# Reviewing an antibody interface with cytochrome c

This site on a Campylobacterota cytochrome c asks a binder to handle two kinds of chemistry side by side. A helical surface presents phenylalanine, leucine and alanine, while asparagines, a glutamine and acidic side chains lie next to it. An antibody has to cover the nonpolar surface while replacing the hydrogen bonds that nearby polar groups lose when water is displaced.

Target sequence: MKKIICAIFFGTCLLSTSLYASTVKGKIFYAQYLKPVCGFNGEVMGKKHTVSEWKTFYDNNQLSLAIKALCPNAPLMTTEKDLTNLYHFLSSFASDSGNVPSCN

Starting antibody Fv: VH: EVQLVQSGAEVKKPGESLKISCKGSGYTFADYWHGWVRQMPGKGLEWMGIILLARGSIRYSPSFQGQVTISADKSITTAYLQWSSLKASDTAMYYCARINYGLGNALDYWGQGTLVTVSS VL: DIVMTQTPLSSPVTLGQPASISCRSSQSLLLLKAFTLLSWLQQRPGQPPRLLIYKASNRFSGVPDRFSGSGAGTDFTLKISRVEAEDVGVYYCMQSLQVPSTFGGGTKVEIK

Modelled complex:
């Protein structure tokens, strides 16, 4: 995938890179702390909800419970940074996302 | 442990401004939503609004939108409730509370309250 | 906004006897078929509120086991199995499913 270049790279790419980095951190967090207790990878979890549903859970401070509903053994996520990274990762594989390929 | 300490009681006249504070300690302040709750004399609890500093997010109850300003300062782990022009009907006890998303957004820890009296 | 209705408004109780407080919501408080976002608060005279019960039935840390919460959907109950003098105060239910969160009108528990 070719990124938009330069000011486009650094303007749009800084936003895209920040979102991309957050998505990558979310995937790593899932693999390390959630996959062992859930038994399935995060792309499977992401597909359980739409982009709009994931956003609603995130905006309403319900993301940790939404994850726990899909994976009862999931640990309680207590840091906003981890929740934000998980949100970006899971929503990137939402049921209506069109299976946007992970760049990682 | 987790503590929310509010600023002291205030006696004000109508039309005066006021900013009351709620200092959180014993936890990572920026990781939690904090809310303000009003209790008018002899009345029940009213949810006023919430702030999450980490996202810069503020949400008000429709009844309080435009009536008060909620803010916070991360560097001193303090949330604020502010009026630009107080009314006699603002006489009430004001509580701050921490919102715990692991407990279904329950208000798990409360400040001691700030009594605001607005009279001529 | 979700309207929360509590009954009774006042519950005079003899020491050692049970008390039961009802709360009804204008719509279901169930999140994801898994979690009921209803909490119960106690406000003793002259004190700030404190959390008793979260997610309908879970006791918060330090809350005696004589307090129990039950219910699902729109109908919820707080029970005190044996009322003690320190249980005097006003009890509120609160929904946290939607912003703005909303409280019930309160139920005053007092010793007769």
């Amino acid at each position: 995938m070719k990124k938009i270049i330069c000011a486009i790279f650094f303007g749009t790419c800084l936003l895209s890179t920040s979102l991309y980095a957050s998505t990558v951190k979310g995937k790593i967090f899932y693999a390390q702390y959630l996959k062992p207790v859930c038994g399935f990878n995060g792309e499977v979890m992401g597909k359980k909800h739409t982009v709009s549903e994931w956003k609603t859970f995130y905006d309403n401070n319900q993301l940790s419970l939404a994850i726990k509903a899909l994976c009862p053994n999931a640990p309680l996520m207590t840091t906003e940074k981890d929740l934000t990274n998980l949100y970006h990762f899971l929503s990137s594989f939402a049921s209506d996302s069109g299976n946007v390929p992970s760049c990682n | 442990e987790v503590q929310l300490v509010q600023s002291g009681a205030e006696v004000k006249k109508p039309g005066e401004s006021l900013k009351i504070s709620c200092k959180g300690s014993g936890y990572t302040f920026a990781d939690y939503w904090h809310g303000w709750v009003r209790q008018m004399p002899g009345k029940g609890l009213e949810w006023m609004g919430i702030i999450l500093l980490a996202r810069g997010s503020i949400r008000y109850s429709p009844s309080f939108q435009g009536q008060v300003t909620i803010s916070a300062d991360k560097s001193i782990t303090t949330a604020y409730l502010q009026w630009s022009s107080l009314k006699a009907s603002d006489t009430a006890m004001y509580y701050c509370a921490r919102i715990n998303y692991g407990l279904g957004n329950a208000l798990d820890y409360w400040g001691q309250g700030t009594l605001v009296t607005v009279s001529s | 906004d979700i309207v929360m209705t509590q009954t009774p408004l006042s519950s005079p109780v003899t020491l050692g006897q049970p008390a039961s407080i009802s709360c009804r919501s204008s719509q279901s408080l169930l999140l994801l078929k898994a979690f009921t976002l209803l909490s119960w608060l106690q406000q003793r005279p002259g004190q700030p509120p404190r959390l008793l019960i979260y997610k309908a039935s879970n006791r918060f840390s330090g809350v005696p086991d004589r307090f129990s919460g039950s219910g699902a959907g729109t109908d919820f109950t707080l029970k005190i199995s044996r009322v003690e003098a320190e249980d005097v105060g006003v009890y509120y239910c609160m929904q946290s499913l939607q912003v703005p969160s909303t409280f019930g009108g309160g139920t005053k528990v007092e010793i007769k």

Every structure and binding effect described here is computed, and none has been measured. The prefixes H: and L: mark the binder's heavy and light chains, and residues without a prefix belong to the target. Numbering runs sequentially along each chain. Each round makes substitutions in the template, meaning the best design so far.

## Heavy-chain aromatics and the helical patch

Round 1 makes H:Tyr101 to Ile and L:Lys33 to Tyr. The tyrosine, in CDR-H3, lies against Asn61, Ser64, Met77, Thr78 and Leu83 and hydrogen bonds to the backbone of Met77 and Thr78. The CDR-L1 lysine has no lasting contact. This variant is predicted to bind about as well as the template, which is kept. Isoleucine retains only Asn61, Ser64 and Thr78, and L:Tyr33 finds no steady partner. New hydrogen bonds from H:Trp33 and H:Asn105 to Asn61 may offset the loss.

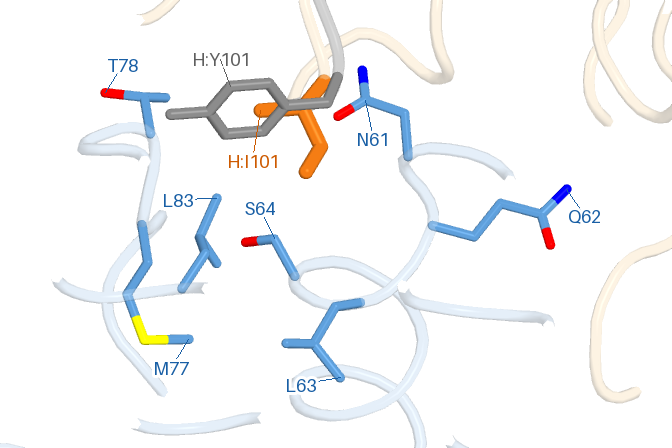
H:Tyr101 to Ile near Asn61, Ser64, Met77 and Thr78, with the old side chain gray, the new one orange and target residues blue. Only one of the repeated predictions is pictured each time, with dashes for its possible hydrogen bonds; some don't hold up in repeat predictions, and the text doesn't count them.

Round 2 combines H:Trp33 to Tyr, H:Tyr101 to Phe and L:Leu31 to Phe. The CDR-H1 tryptophan rests on Asn61, the tyrosine bonds to the Met77 loop, and the CDR-L1 leucine touches Gln62 and Leu65. Carrying these, the binder is predicted to be stronger, and it becomes the template. H:Tyr33 adds a hydrogen bond to the Asp59 backbone, H:Phe101 keeps its packing without the hydroxyl's bonds, and L:Phe31 extends to Phe57 and Ala66. Fuller coverage of the nonpolar helical patch plausibly helps, although no substitution is tested alone.

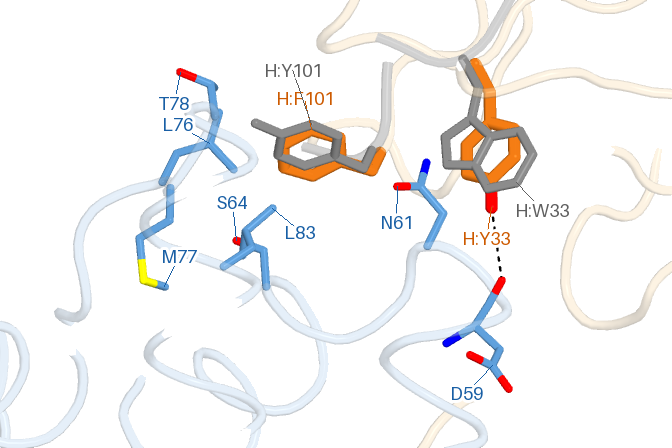
H:Tyr101 to Phe and H:Trp33 to Tyr, with Asp59, Asn61, Met77 and Leu83.

Round 3 tries H:Phe101 to Asn and L:Phe31 to Thr, replacing the rings against the Met77 loop and the Phe57 patch. Compared with the template, the pair produces much looser predicted binding. H:Asn101 only grazes its neighbors, while L:Thr31 hydrogen bonds to Gln62 but gives up Phe57, Leu65 and Ala66. Small polar groups probably leave too much nonpolar surface uncovered.

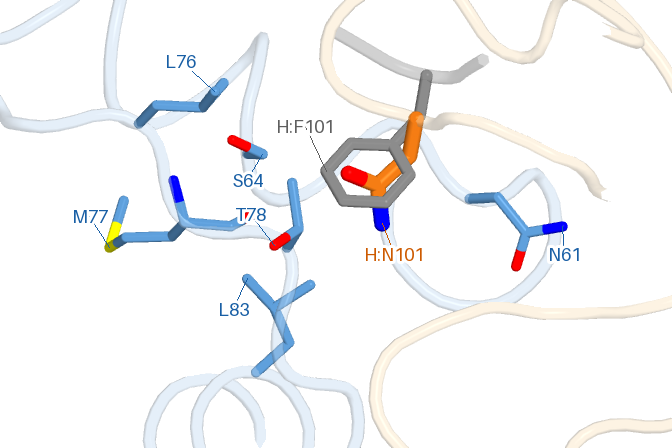
H:Phe101 to Asn among Asn61, Ser64, Met77 and Leu83.

## CDR-L1 and the polar contacts around Asn61

Round 4 makes H:Tyr33 to Trp, H:Asn105 to Leu and L:Leu32 to His. The tyrosine bonds to the Asp59 backbone, the asparagine bonds to Asn61 and the Asn60 backbone, and the leucine covers Phe57, Ala66 and Ala69. The model says the combination greatly weakens the interface, and it cannot place the binder reliably. Removing hydrogen-bonding groups while adding polarity over a nonpolar patch could explain this.

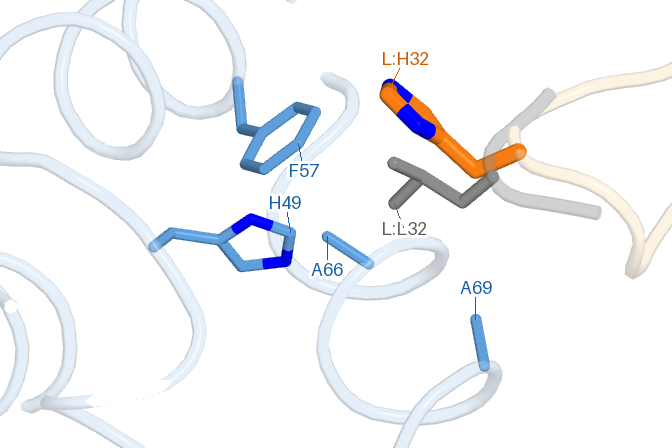
L:Leu32 to His beside His49, Phe57, Ala66 and Ala69.

Round 5 pairs H:Arg59 to Leu with L:Leu32 to Met. The CDR-H2 arginine bonds to Asn60 and the Asp59 backbone, and the leucine sits on the Phe57 patch. This variant is predicted to be a far weaker binder than the template, with no dependable bound arrangement. Methionine is still nonpolar, so the cause may be its different shape, the missing arginine bonds, or both.

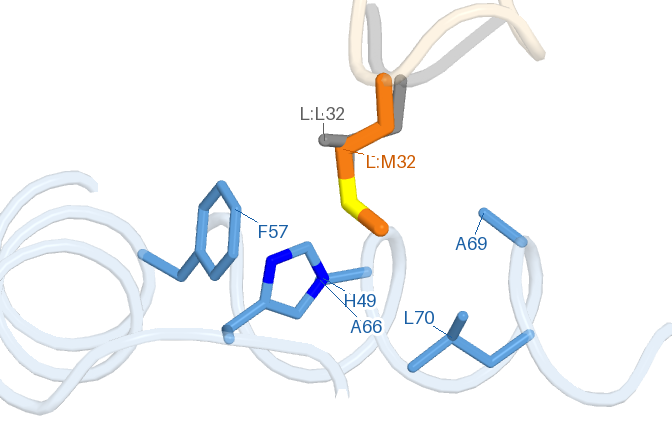
L:Leu32 to Met beside Phe57, Ala66, Ala69 and Leu70.

Round 6 introduces H:Phe101 to Leu and L:Phe35 to Tyr. The first ring spans Asn61, Ser64, Met77, Thr78 and Leu83, and the second lies across Leu65, Lys68 and Ala69. Carrying both substitutions, the binder is expected to be much weaker. H:Leu101 reaches only Asn61 and H:Tyr33 loses its backbone bond, whereas L:Tyr35 keeps its neighbors. Lost heavy-chain packing is a plausible contributor, though isoleucine at H:101 is tolerated in round 1, where other bonds appear.

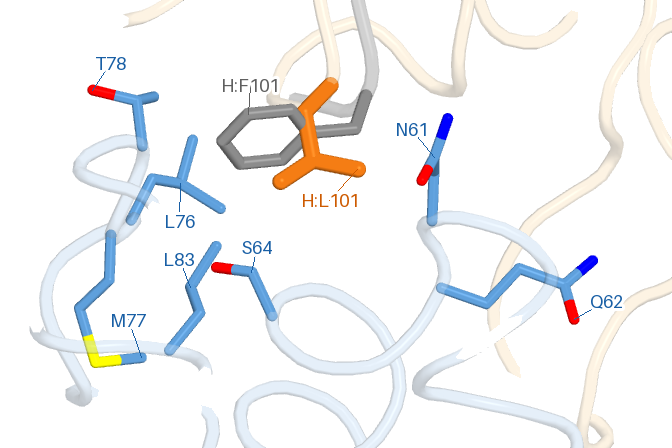
H:Phe101 to Leu among Asn61, Ser64, Met77 and Leu83.

Round 7 makes L:Phe31 to Tyr and L:Phe35 to Leu, changing rings that both touch Leu65. Against the template, this produces far looser computed binding, and the binder's position is uncertain. A hydroxyl may be costly to bury near Phe57, and leucine may cover the helix less fully than a ring.

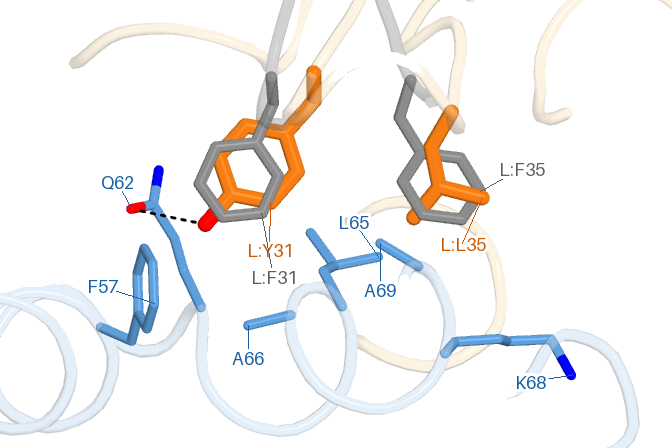
L:Phe31 to Tyr and L:Phe35 to Leu along Phe57, Leu65, Lys68 and Ala69.

Round 8 combines H:Asp31 to Leu, L:Leu32 to Asp and L:Leu97 to Tyr. The aspartate skims Thr78 through Glu80, L:Leu32 covers Phe57, Ala66 and Ala69, and L:Leu97 in CDR-L3 bonds to Gln62 through its backbone. The model says these substitutions weaken the interface sharply. H:Leu31 settles on Thr78 and Thr79, and L:Tyr97 preserves the backbone bond. L:Asp32 hydrogen bonds to His49 but leaves Phe57 and Ala66, suggesting that a new polar bond does not repay the lost nonpolar cover.

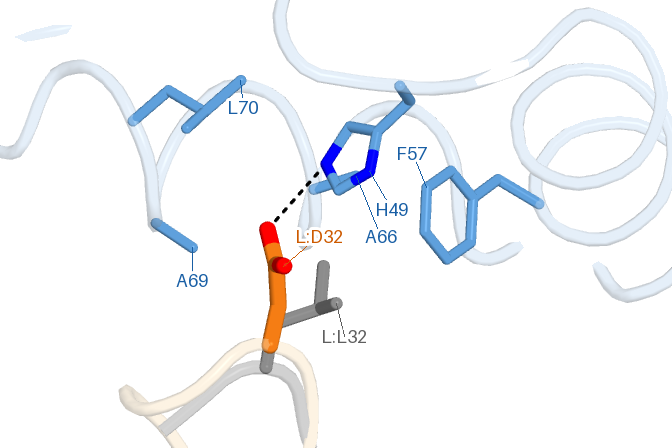
L:Leu32 to Asp with His49, Phe57, Ala66 and Ala69.

Round 9 tries H:Tyr33 to Trp, at the Asp59 and Asn61 contact, with L:Leu32 to Pro on the Phe57 patch. The variant is modelled as a much weaker binder, without a trustworthy placement. Tryptophan is compatible with the starting complex, so suspicion leans toward proline, which is shorter than leucine and could distort CDR-L1.

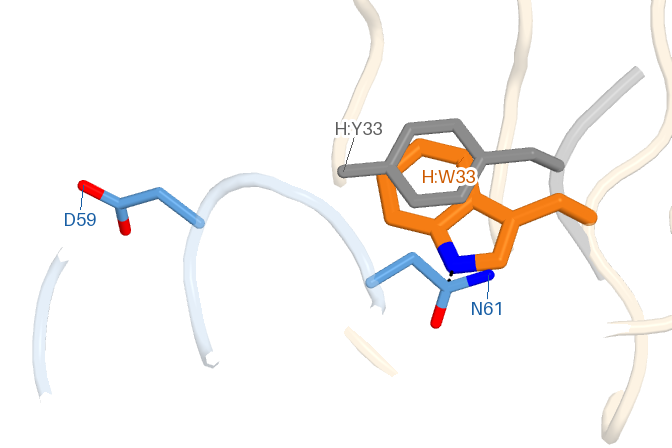
H:Tyr33 to Trp beside Asp59 and Asn61.

Round 10 makes H:Tyr33 to Asn and L:Phe35 to Tyr. The former residue touches Asp59 and Asn61, and the latter Leu65, Lys68 and Ala69. Carrying this pair, the binder is predicted to be weaker than the template. H:Asn33 bonds to Asn61 in place of the Asp59 backbone, and L:Tyr35 loses Lys68. Reduced packing at either position could be responsible.

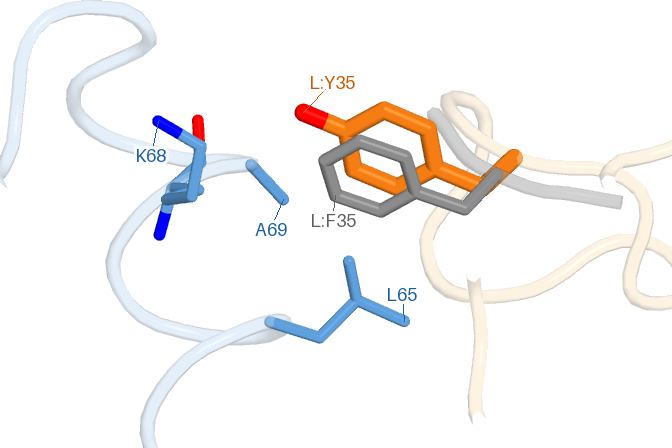
L:Phe35 to Tyr over Leu65, Lys68 and Ala69.

Round 11 applies L:Phe31 to Tyr and L:Phe35 to Tyr, at rings that together span Phe57 to Ala69. Compared with the template, the added hydroxyls produce much looser predicted binding, and no clear binding geometry emerges. The drop exceeds that of round 10, which also carries L:Tyr35, hinting that a hydroxyl at L:31 is poorly accommodated.

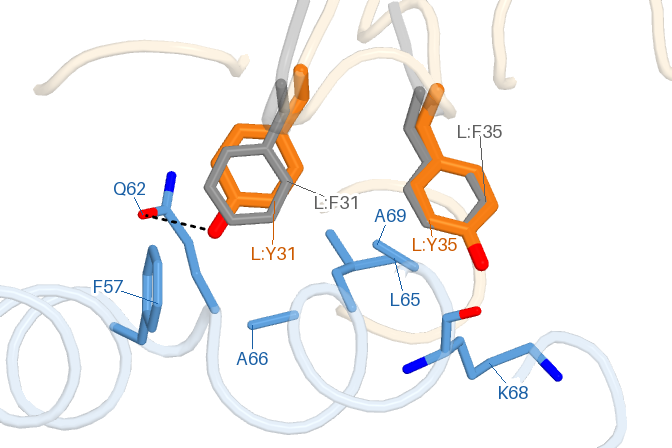
L:Phe31 to Tyr and L:Phe35 to Tyr with Phe57, Gln62, Leu65 and Ala69.

## Loop margins and the Leu65 helix

Round 12 makes H:Leu53 to Pro in CDR-H2 and L:Lys33 to Asp in CDR-L1. Neither original residue holds a steady target contact. The model says the pair strengthens the interface, and it enters the template. The new residues also lack steady contacts, while H:Asp31 gains packing against Thr79 and Glu80 and H:Phe101 loses Asn61. The contacts do not clearly explain the gain, though loop stiffening or altered charge may contribute.

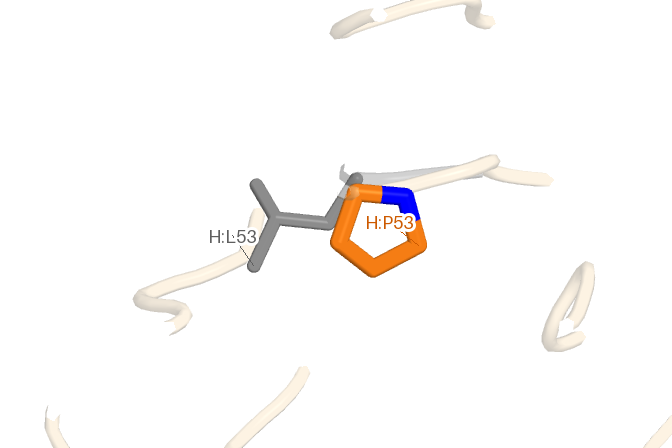
H:Leu53 to Pro, with no target residue close enough to be drawn.

Round 13 pairs H:Gly104 to Ala with L:Phe35 to Arg. The CDR-H3 glycine brushes Leu65, and the ring covers Leu65, Lys68 and Ala69. This variant is predicted to bind far more weakly than the template, and its contacts cannot be assigned reliably. Arginine may be repelled by Lys68, and the added methyl could crowd CDR-H3.

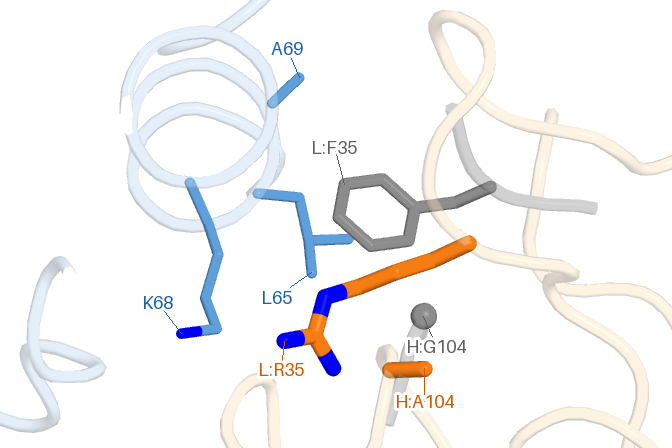
L:Phe35 to Arg and H:Gly104 to Ala near Leu65, Lys68 and Ala69.

Round 14 tries H:Asn105 to Asp and L:Phe35 to Ile. The asparagine bonds to the Asn61 side chain and the backbone of Asn60 and Asn61, while the ring lies on the Leu65 helix. Carrying these, the binder is expected to be much weaker, with no settled orientation. Aspartate lacks the amide's hydrogen-bond donor and isoleucine lacks a flat face, and either may matter.

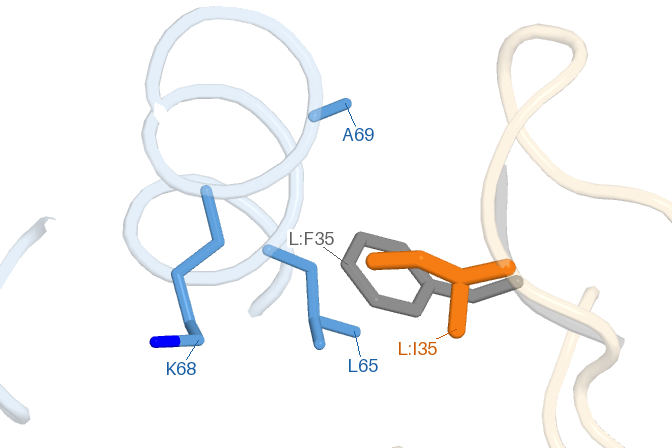
L:Phe35 to Ile over Leu65, Lys68 and Ala69.

Round 15 makes H:Asn100 to Thr and H:Leu103 to Gln, at CDR-H3 positions without persistent target contacts. Together they produce tighter predicted binding than the template and are carried forward. H:Thr100 lightly touches Asn61, and H:Gln103 skims Leu65 and Leu76. Between them, H:Phe101 leaves Ser64 and gains Thr79, Glu80 and Leu83, so the benefit may come indirectly from reseating that ring.

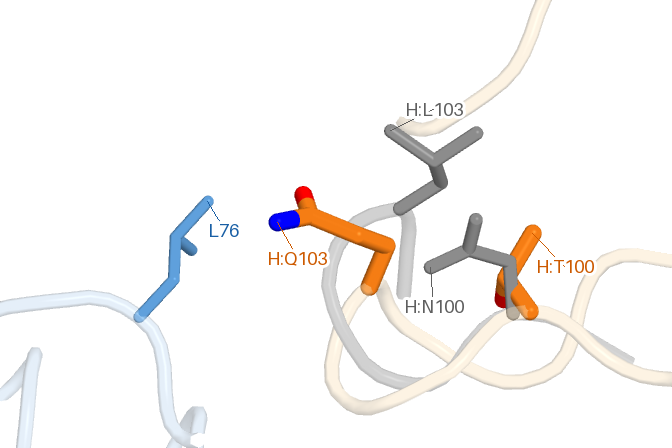
H:Leu103 to Gln and H:Asn100 to Thr, shown with Leu76.

## The Glu80 edge and the light-chain rings

Round 16 combines H:Asp31 to Ser, H:Gly56 to Ser and L:Phe35 to Lys. The aspartate lies against Thr79 and Glu80 and bonds to the Glu80 backbone, the glycine has no regular partner, and the ring covers the Leu65 helix. The model says this set severely weakens the interface and leaves the docking unresolved. A positive charge replacing the ring beside Lys68 is one possible cause, though the serines cannot be excluded.

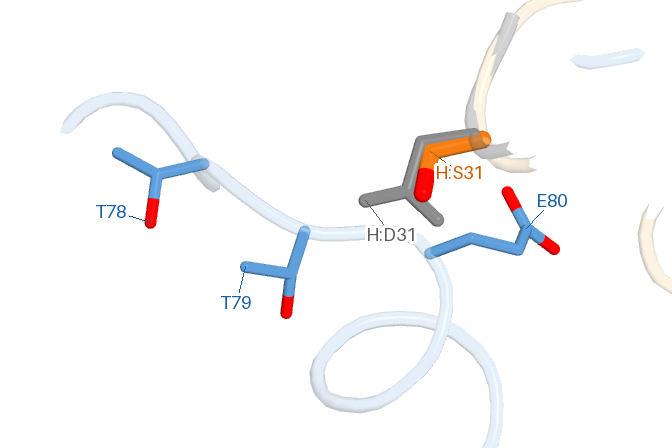
H:Asp31 to Ser near Thr78, Thr79 and Glu80, with the variant laid onto the template's pose.

Round 17 makes H:Ala54 to Arg and L:Phe31 to Trp. The alanine rests on Glu80, and the ring meets Phe57, Gln62, Leu65 and Ala66. This variant is computed to be a weaker binder than the template. H:Arg54 hardly reaches Glu80 despite their opposite charges. L:Trp31 keeps the same neighbors, but L:Leu97 loses its backbone bond to Gln62, perhaps because the larger ring disturbs that residue.

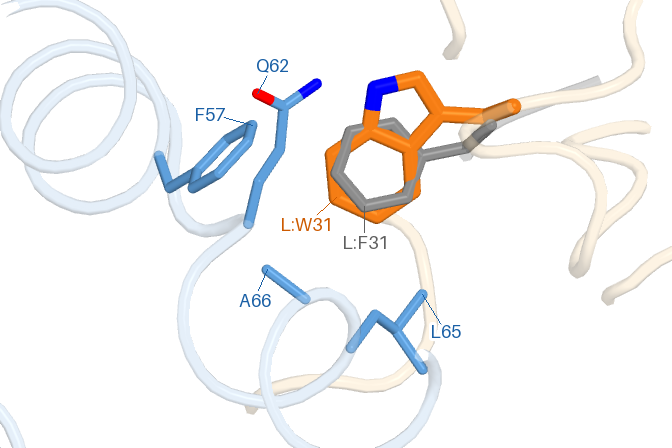
L:Phe31 to Trp against Phe57, Gln62, Leu65 and Ala66.

Round 18 pairs H:Arg55 to Lys with L:Phe35 to Gln. The arginine lies on Tyr58 and forms a salt bridge with Glu80, and the ring covers Leu65, Lys68 and Ala69. Carrying both, the binder is predicted to be far weaker, so the template stands. H:Lys55 touches and hydrogen bonds to Tyr58 but lacks the salt bridge, possibly through shorter reach, and L:Gln35 merely grazes Leu65. Both losses may contribute.

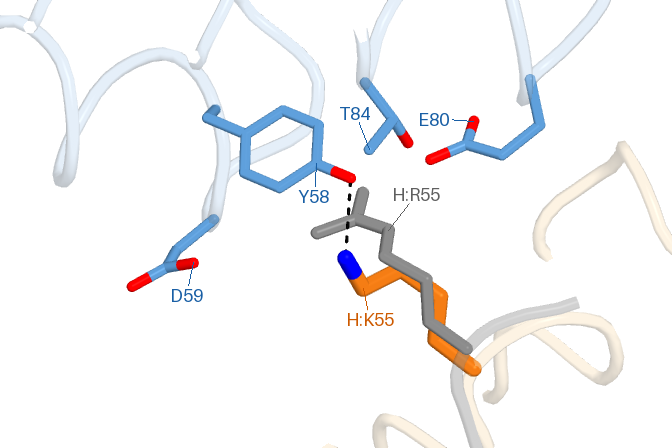
H:Arg55 to Lys near Tyr58, Asp59 and Glu80.

## The interface as a whole

The best design is the template from round 15, predicted to bind far better than the start. It carries H:Tyr33, H:Phe101 and L:Phe31 from round 2, H:Pro53 and L:Asp33 from round 12, and H:Thr100 and H:Gln103 from round 15.

Final design: VH: EVQLVQSGAEVKKPGESLKISCKGSGYTFADYYHGWVRQMPGKGLEWMGIILPARGSIRYSPSFQGQVTISADKSITTAYLQWSSLKASDTAMYYCARITFGQGNALDYWGQGTLVTVSS VL: DIVMTQTPLSSPVTLGQPASISCRSSQSLLFLDAFTLLSWLQQRPGQPPRLLIYKASNRFSGVPDRFSGSGAGTDFTLKISRVEAEDVGVYYCMQSLQVPSTFGGGTKVEIK

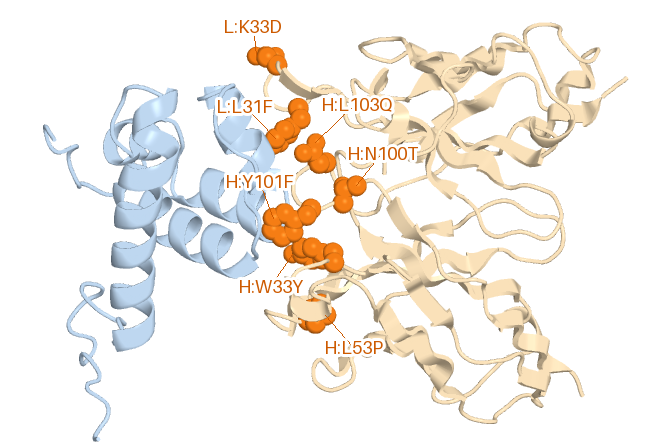
The whole final complex, with the target pale blue, the binder pale orange and side chains that differ from the start as orange spheres.

The predictions favor a nonpolar CDR-L1 face, with L:Phe31, L:Leu32 and L:Phe35 covering Phe57, Leu65, Ala66 and Ala69. On the heavy chain, they favor a phenyl ring at H:101 against the Met77 loop and Leu83. Around these, the preferred designs keep polar partners: the H:Asn105 amide for Asn60 and Asn61, H:Arg59 for Asn60, H:Arg55 for the Glu80 charge, and H:Asp31 for its backbone. H:Tyr33 covers Asn61, and the L:Leu97 backbone engages Gln62.

Because substitutions always come in groups, these preferences are inferences. The clearest pattern argues against adding charge or polarity to the light-chain face, or reshaping it, since every variant replacing L:Phe31, L:Leu32 or L:Phe35 has weaker predicted binding, even when the exchange is conservative. The predictions leave more room for change at neighboring loop positions with little direct contact, such as H:53, H:100, H:103 and L:33.